# Fitting an antibody to a surface of mixed charge

The site on this target, a DUF503 domain-containing protein from Chloroflexota, sets lysines and arginines among acidic and aromatic side chains, across helices and loops. Charged groups are comfortable in water, so a binder that covers them must replace the interactions they lose without crowding like charges together. The binder here is an antibody Fv. Its structures and binding outcomes may look convincing, but all are computed and none is measured.

Target sequence: MPIVSCWLELDLPSRTLKEKRSIVKHIVNRVRQHFNVAAAEMELQDVVGSATLCFVTVSNDYRYAEGLLEQVVAWVERERPDVVIVEYSIEEV

Starting design: VH: QVQLQQSGSELVRPGASVKLSCKASGYTRNLIDAHWVKQRPGQGLEWIGTIGTSSGKIYYDEKFKNKATLTVDTSSSTAFMQLSSLTSEDSAVYFCTRRALDDDDDDIVEYWGQGTLVTVSA VL: QAVVTQESALTTSPGETVTLTCRSSTGAVTTGNFANWVQEKPDHFFTGLIGDTDYRFPGVPARFSGSLIGHKAALTITGAQTEDESVYFCALWIGSHRVFGGGTKLTVL

This is the structural model for those sequences.
Amino acid sequence: MPIVSCWLELDLPSRTLKEKRSIVKHIVNRVRQHFNVAAAEMELQDVVGSATLCFVTVSNDYRYAEGLLEQVVAWVERERPDVVIVEYSIEEV
Amino acid sequence: QVQLQQSGSELVRPGASVKLSCKASGYTRNLIDAHWVKQRPGQGLEWIGTIGTSSGKIYYDEKFKNKATLTVDTSSSTAFMQLSSLTSEDSAVYFCTRRALDDDDDDIVEYWGQGTLVTVSA
Amino acid sequence: QAVVTQESALTTSPGETVTLTCRSSTGAVTTGNFANWVQEKPDHFFTGLIGDTDYRFPGVPARFSGSLIGHKAALTITGAQTEDESVYFCALWIGSHRVFGGGTKLTVL
Repeated sequence: MPIVSCWLELDLPSRTLKEKRSIVKHIVNRVRQHFNVAAAEMELQDVVGSATLCFVTVSNDYRYAEGLLEQVVAWVERERPDVVIVEYSIEEV
Repeated sequence: QVQLQQSGSELVRPGASVKLSCKASGYTRNLIDAHWVKQRPGQGLEWIGTIGTSSGKIYYDEKFKNKATLTVDTSSSTAFMQLSSLTSEDSAVYFCTRRALDDDDDDIVEYWGQGTLVTVSA
Repeated sequence: QAVVTQESALTTSPGETVTLTCRSSTGAVTTGNFANWVQEKPDHFFTGLIGDTDYRFPGVPARFSGSLIGHKAALTITGAQTEDESVYFCALWIGSHRVFGGGTKLTVL
């Protein structure tokens, strides 16, 4: 039952789609490596300066899943200080 | 692909201010951040602060938040650190480090500048 | 004030595997501490080796690897070489502060 998602909206410093892909790939790949989550870019793939990412985890404990996803957001803030987090939301699916 | 050049040595009097620079050359559009680090003679490294290149987000160590001011000029790819109200305890070598994405490989690279010697002398 | 502790000195031989560690006074080191490893050669020549715990920067020899071992960050040199004789610093994010260890002098004989 507890499938929990995090939707993350970003403003990016990229000026080309190539630069954007590099930024998104770095975030998605490193988050997958550090955290027990599935990760993907969900929307705005053709928008150079923005990205919408989704991270998903499953747990029998909603608070644990929420805490894990909060750690993902903190990772983005620390490792990508050039990127602006516009908004994020954590929701049970 | 990126090279960092820090500004030259500084000899200054107590109470003065100094502004150090860290210019990135080469491919500089994917710069992520700049970190500033202090090394006094015979001592280890102290982190001063970090600035995000495009966002301007700044983190300071508590000991330096009233001593150092970090800025970035993105048009010249130069990070700056101003040190104010200098005392003899501020005499050190100051290093700039910067991270960048590699344009073609999605790799993160960490670069170190050569250091700037600051000497505070009456 | 958080303290980051490293071995003050280690000695190894060419071809051997050596592991340097990095401990936090505040608790176990996790990926949330973003361990960073830096090599200092004479005349203040610094080279970044590892970031974000285990990410080897491009151009760094493959014998260098980063990991978490026993609640510490670790730098492992698999098949040490004489040019690896250096001082190695680790840095950890602890809360909103970044803290350097005191450095490990590695001797390769």

Residues are numbered sequentially along each chain, without an antibody numbering scheme. Each trial modifies the working design, meaning the best one so far.

## Trial 1: Heavy-chain R29S

Heavy-chain Arg29, in CDR-H1, rests against target Arg15, putting two positive charges close together. In the R29S variant, the bond with the target is predicted to be stronger than in the starting design. Ser29 only grazes target Glu19, while heavy-chain Asp103 gains contact with target Lys18 and heavy-chain Asp106 stops packing against target Ser22. Relief of charge repulsion is the likely benefit. This variant becomes the working design.

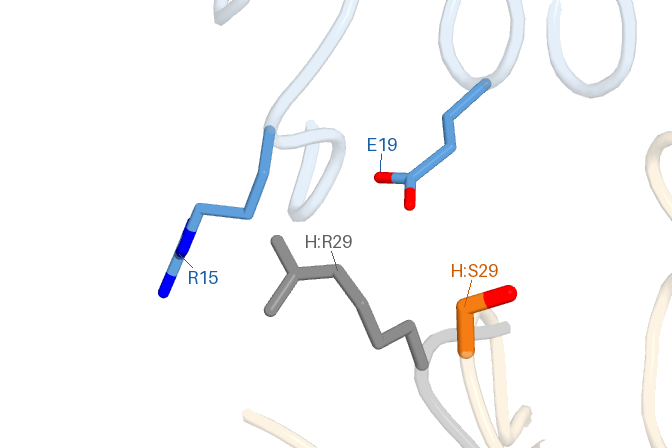
Heavy-chain R29S near target Arg15 and Glu19, with the old side chain in gray, the new one in orange and target residues in blue. Each close-up shows one of several predicted models, with close polar atoms joined by dashes; the text counts only contacts that most of the models share.

## Trial 2: Heavy-chain S29R and S55R

Heavy-chain Ser29 lightly touches target Glu19. Heavy-chain Ser55, in CDR-H2, hydrogen-bonds to the backbone of target Pro81 and lies against Asp82. The binder is changed by S29R and S55R, and the predicted consequence is severely impaired binding. Arg29 finds no lasting partner, and Arg55 trades both serine contacts for a glancing one with target Val84. The lost hydrogen bond may matter, but the pair also reverses a favorable substitution. Neither is kept.

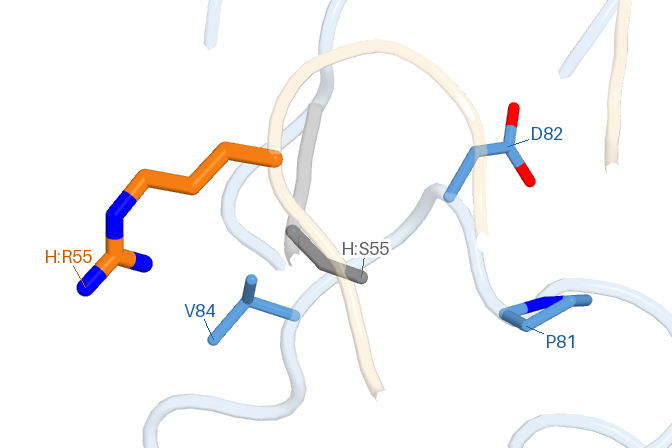
Heavy-chain S55R with target Pro81, Asp82 and Val84.

## Trial 3: Heavy-chain L31G and light-chain T53Y

Heavy-chain Leu31 barely reaches target Asp82, and light-chain Thr53 just brushes target His34. The affinity of the L31G and T53Y variant is estimated to be far lower than that of the working design. Tyr53 now packs against His34 and Gly31 still grazes Asp82, but heavy-chain Ser55 and Asp103 lose packing contacts. Glycine might loosen CDR-H1, or tyrosine might shift the fit; this pair cannot separate the two. Both are dropped.

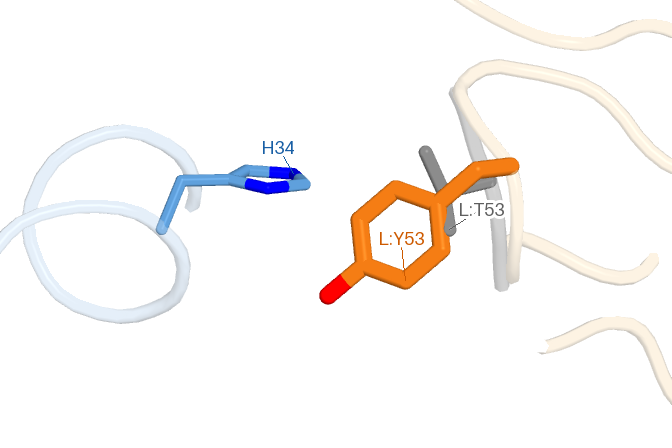
Light-chain T53Y beside target His34.

## Trial 4: Heavy-chain R99Y

Heavy-chain Arg99, in CDR-H3, holds target Glu79 through a salt bridge and a hydrogen bond to its backbone. With R99Y in place, the binder is predicted to underperform the working design by a wide margin. No reliable bound arrangement emerges, so new contacts cannot be read. A neutral tyrosine presumably cannot replace arginine's charge pairing. Arg99 stays.

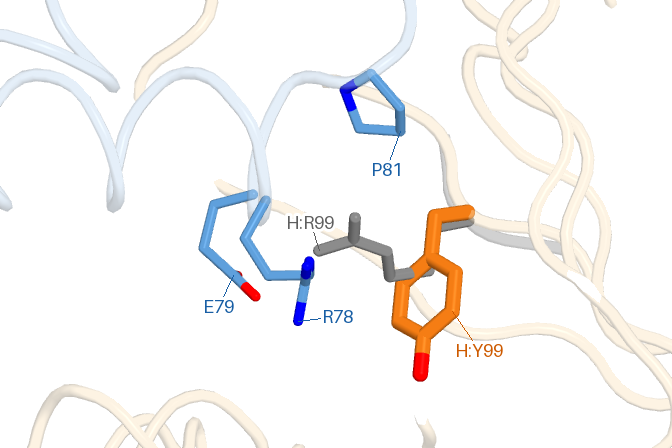
Heavy-chain R99Y, superimposed on the working design's pose, with target Arg78, Glu79 and Pro81.

## Trial 5: Heavy-chain S55T and light-chain S96D

Heavy-chain Ser55 contacts target Pro81 and Asp82, while light-chain Ser96, in CDR-L3, hardly touches target Arg78. Together, S55T and S96D are predicted to strengthen binding. Thr55 keeps the backbone hydrogen bond and extends its packing to target Val83, as suits a side chain that adds a methyl group while retaining the hydroxyl. Asp96 forms a salt bridge with Arg78, and heavy-chain Ser54 gains a hydrogen bond to the Asp82 backbone. Either substitution could be responsible, and both enter the working design.

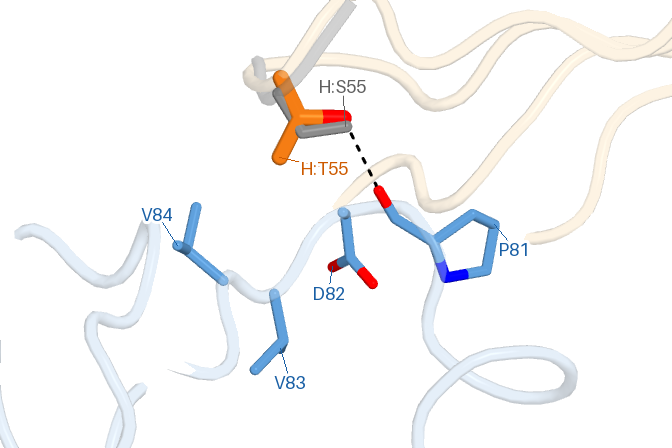
Heavy-chain S55T with target Pro81, Asp82, Val83 and Val84.

## Trial 6: Heavy-chain S54N

Heavy-chain Ser54 hydrogen-bonds to the backbone of target Asp82. With the working design as the baseline, S54N leaves predicted affinity about level. Asn54 preserves that bond and also leans on target Pro13. Either small polar side chain seems adequate, and the added contact brings no evident benefit. Serine is retained.

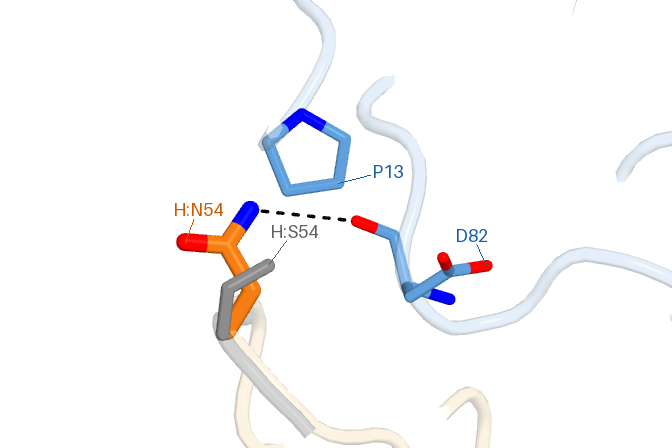
Heavy-chain S54N with target Pro13 and Asp82.

## Trial 7: Light-chain D96Y

Light-chain Asp96 forms a salt bridge with target Arg78. In the D96Y variant, the modelled bond with the target is weaker than in the working design. Tyr96 makes only marginal contact with Arg78, much as serine did. This suggests that the negative charge is useful here, although it does not settle how the gain in trial 5 was shared. Asp96 stays.

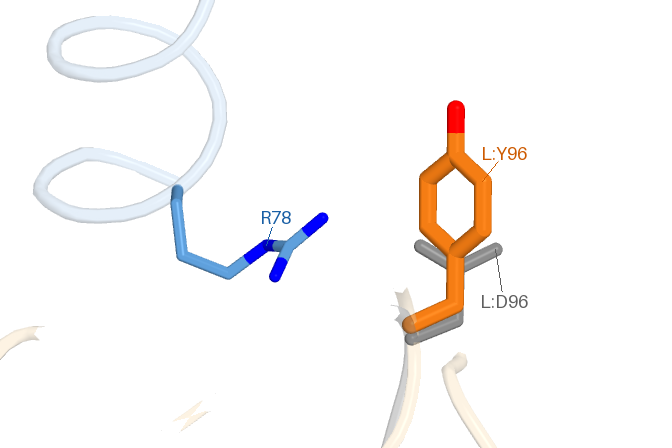
Light-chain D96Y beside target Arg78.

## Trial 8: Heavy-chain L101N

Heavy-chain Leu101, in CDR-H3, lies against Ser22 and Ile23 on a target helix. The binder is changed by L101N, with no net effect expected on binding. Asn101 keeps both contacts and adds packing and a hydrogen bond with target Arg80. That bond may just repay the cost of taking an amide out of water and giving up a hydrophobic side chain. The working design keeps leucine.

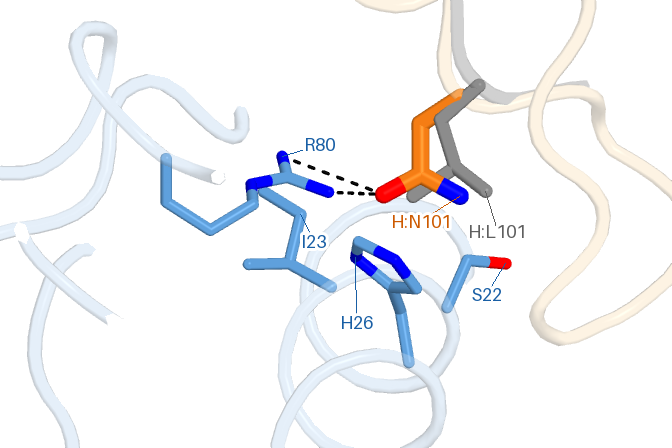
Heavy-chain L101N among target Ser22, Ile23, His26 and Arg80.

## Trial 9: Light-chain T31I

Light-chain Thr31, in CDR-L1, packs against target His34. The T31I variant's affinity is estimated to be higher than that of the working design. Ile31 touches the same residue, so no new partner explains the gain. Isoleucine keeps threonine's branched shape and may offer the histidine ring a better nonpolar surface. The substitution is carried forward.

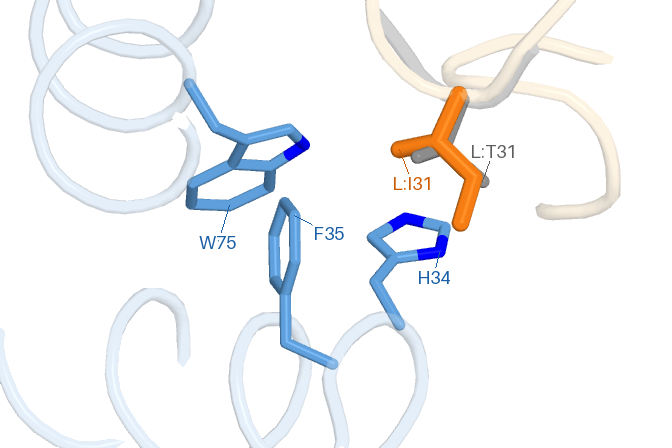
Light-chain T31I near target His34, Phe35 and Trp75.

## Trial 10: Heavy-chain D33P

Heavy-chain Asp33, in CDR-H1, sits against target Pro81. With D33P in place, the binder is predicted to fall far short of the working design. The complex has no dependable pose. Proline restricts the backbone and removes its amide hydrogen, so it may distort this part of the loop, though the lost charge could also matter. Asp33 is retained.

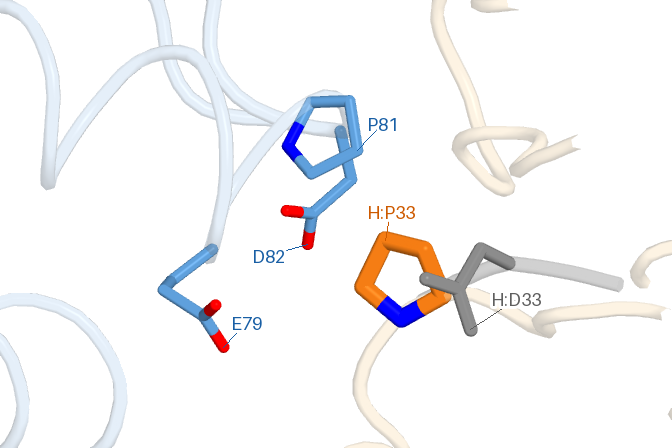
Heavy-chain D33P near target Glu79, Pro81 and Asp82.

## Trial 11: Light-chain D52G

Light-chain Asp52, in CDR-L2, forms a salt bridge and a backbone hydrogen bond with target Arg30. It also hydrogen-bonds to target His34 and Trp75, packs against both, and presses close to the like-charged Glu79. D52G is predicted to weaken binding greatly. Gly52 keeps only its backbone bond to Arg30. Light-chain Ile31 picks up target Phe35 and heavy-chain Ile108 reaches Glu79, but other packing is lost. The aspartate's network apparently outweighs its repulsion from Glu79, and Asp52 stays.

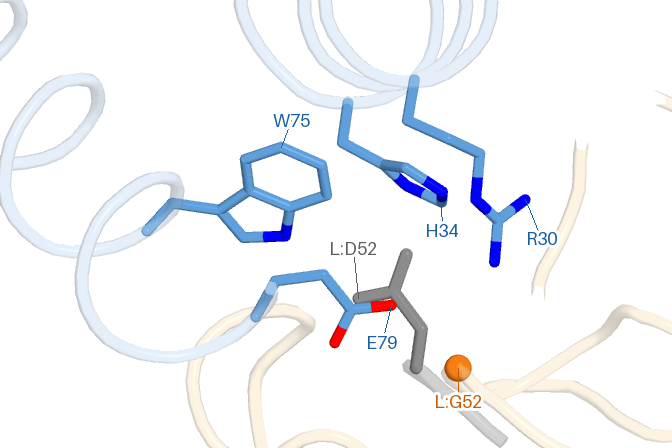
Light-chain D52G among target Arg30, His34, Trp75 and Glu79.

## Trial 12: Heavy-chain T28I and light-chain H97S

Neither heavy-chain Thr28 nor light-chain His97 makes steady contact with the target. Relative to the working design, T28I with H97S keeps computed affinity near baseline. Both replacements also stay clear of the target, which probably explains the tolerance. Heavy-chain Asn30 gains a hydrogen bond to target Asp82, without apparent benefit. Neither substitution is adopted.

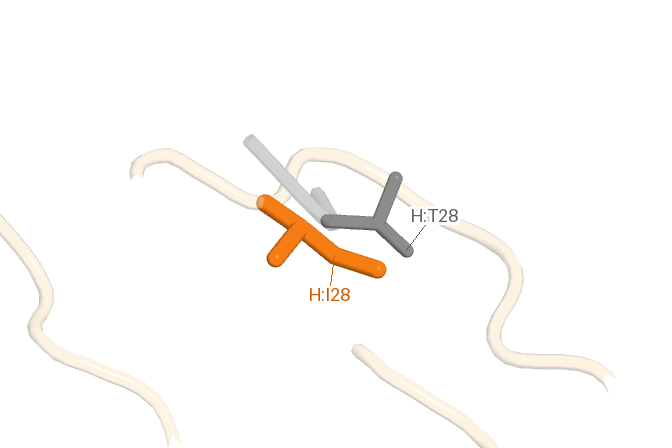
Heavy-chain T28I, with no target residue near enough to be drawn.

## Trial 13: Heavy-chain I32Q

Heavy-chain Ile32, in CDR-H1, nestles against the target loop formed by Arg80, Pro81 and Asp82. In the I32Q variant, the bond with the target is predicted to be much weaker than in the working design. The variant cannot be placed on the target with confidence. A flexible, polar glutamine is probably a poor replacement for a compact hydrocarbon against this loop. Isoleucine remains.

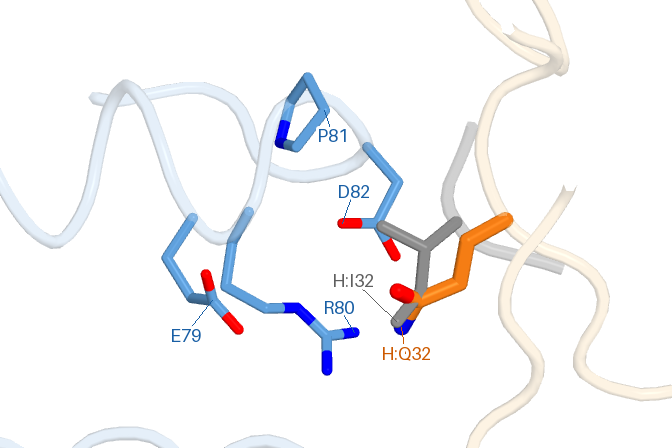
Heavy-chain I32Q, overlaid on the working design's pose, with target Glu79, Arg80, Pro81 and Asp82.

## Trial 14: Heavy-chain I32K

Heavy-chain Ile32, packed against target Arg80, Pro81 and Asp82, is now changed by I32K. What follows in the prediction is a large loss of binding. Lys32 hydrogen-bonds to the backbone of target Glu79, but loses Pro81 and brings its positive charge close to Arg80. Heavy-chain Arg99 also loses its own bond to that backbone. Repulsion may contribute, but since neutral glutamine also fares badly, lost nonpolar fit is the likelier common cause. Ile32 is kept.

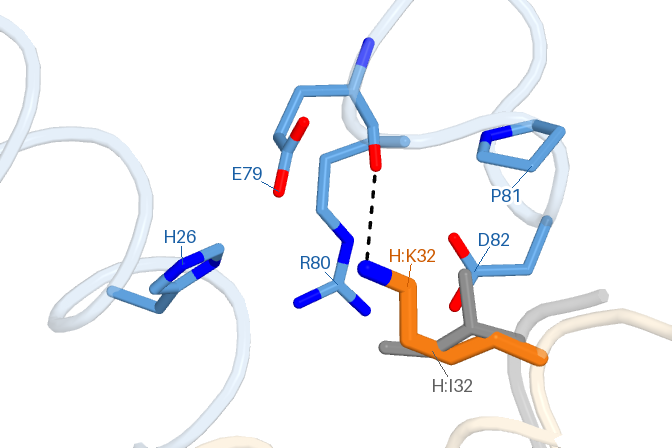
Heavy-chain I32K with target His26, Glu79, Arg80, Pro81 and Asp82.

## Trial 15: Heavy-chain Y59I and light-chain D54S

Heavy-chain Tyr59 skims target Arg78, and light-chain Asp54, in CDR-L2, forms a salt bridge with target Arg30. With Y59I and D54S, estimated affinity is far below that of the working design. Neither new residue holds a steady target contact, and heavy-chain Asp106 loses its hydrogen bond to target Ser22. The missing salt bridge is a plausible cause, but Y59I may share responsibility. Both are discarded.

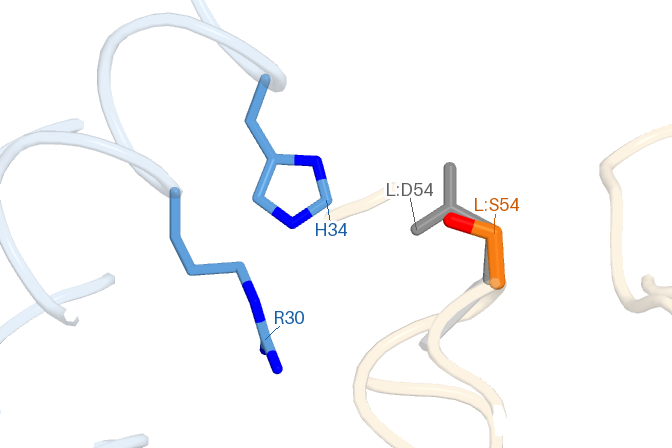
Light-chain D54S near target Arg30 and His34.

## Trial 16: Heavy-chain S54F and light-chain D52W

Heavy-chain Ser54 bonds to the backbone of target Asp82, while light-chain Asp52 engages target Arg30, His34, Trp75 and Glu79. With S54F and D52W in place, the binder is expected to underperform the working design severely. No trustworthy pose is found. Both substitutions put large rings where small polar groups made hydrogen bonds. Losing Asp52 could be enough, given the glycine result, so the effect of Phe54 remains unknown. Neither is kept.

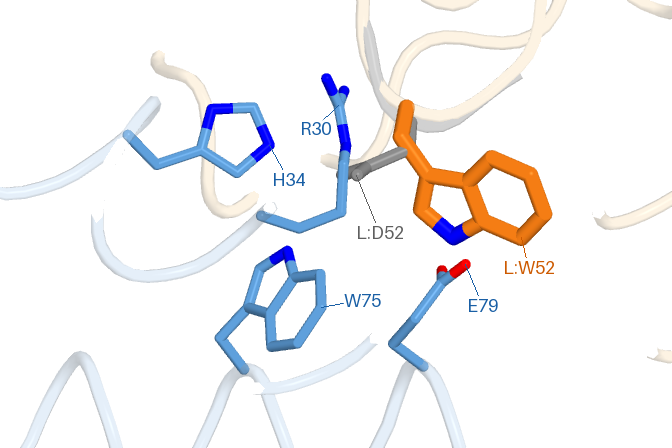
Light-chain D52W, placed on the working design's pose, with target Arg30, His34, Trp75 and Glu79.

## Trial 17: Light-chain Y55F and W93R

Light-chain Tyr55 packs against target Arg30, and light-chain Trp93 against target Arg78. Together, Y55F and W93R are predicted to weaken binding sharply. Phe55 scarcely reaches Arg30. Arg93 still touches Arg78 but sets like charges side by side, while heavy-chain Tyr59 gains a hydrogen bond to Arg78. Exchanging an aromatic partner for a repelling one looks costly, though the tyrosine's missing hydroxyl may also count. The working design is unchanged.

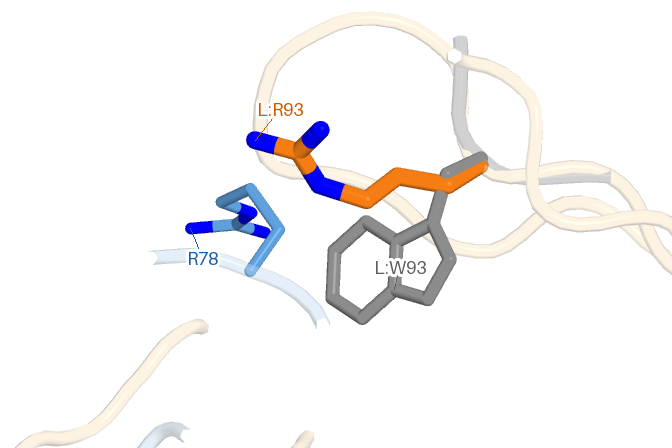
Light-chain W93R beside target Arg78.

## The resulting design

The best design overall is the one from trial 9, carrying heavy-chain R29S and S55T with light-chain S96D and T31I. It is predicted to bind far better than the starting design, with a confidently modelled interface.

Final design: VH: QVQLQQSGSELVRPGASVKLSCKASGYTSNLIDAHWVKQRPGQGLEWIGTIGTSTGKIYYDEKFKNKATLTVDTSSSTAFMQLSSLTSEDSAVYFCTRRALDDDDDDIVEYWGQGTLVTVSA VL: QAVVTQESALTTSPGETVTLTCRSSTGAVTIGNFANWVQEKPDHFFTGLIGDTDYRFPGVPARFSGSLIGHKAALTITGAQTEDESVYFCALWIGDHRVFGGGTKLTVL

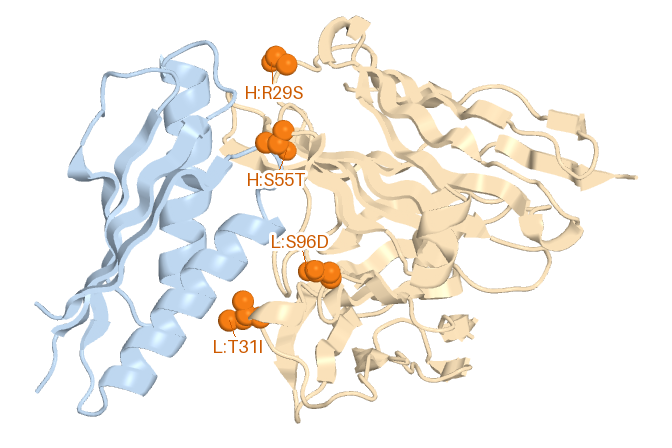
The whole final complex, with the target in pale blue, the binder in pale orange and side chains that differ from the start as orange spheres.

## What this target wants from a binder

The predictions favor matching charges residue by residue. Target Glu79 calls for heavy-chain Arg99. Target Arg30, His34 and Trp75 favor the carboxylate of light-chain Asp52, with light-chain Asp54 adding a second salt bridge to Arg30. Target Arg78 suits light-chain Asp96 and probably the ring of light-chain Trp93. Heavy-chain Lys57, Asp104 and Asp106 pair with target Glu77, Lys18 and Lys25, respectively, though their importance is untested.

Between these charges, the predictions favor branched nonpolar side chains: heavy-chain Ile32 against the target loop around Pro81, and light-chain Ile31 against target His34. Small polar residues at heavy-chain positions 54 and 55 suit that loop's backbone, and heavy-chain position 101 accepts leucine or asparagine.

They argue against placing positive charges beside target arginines, long polar side chains at heavy-chain position 32 or proline at heavy-chain position 33, and against trading a well-connected charged residue for glycine or an aromatic ring.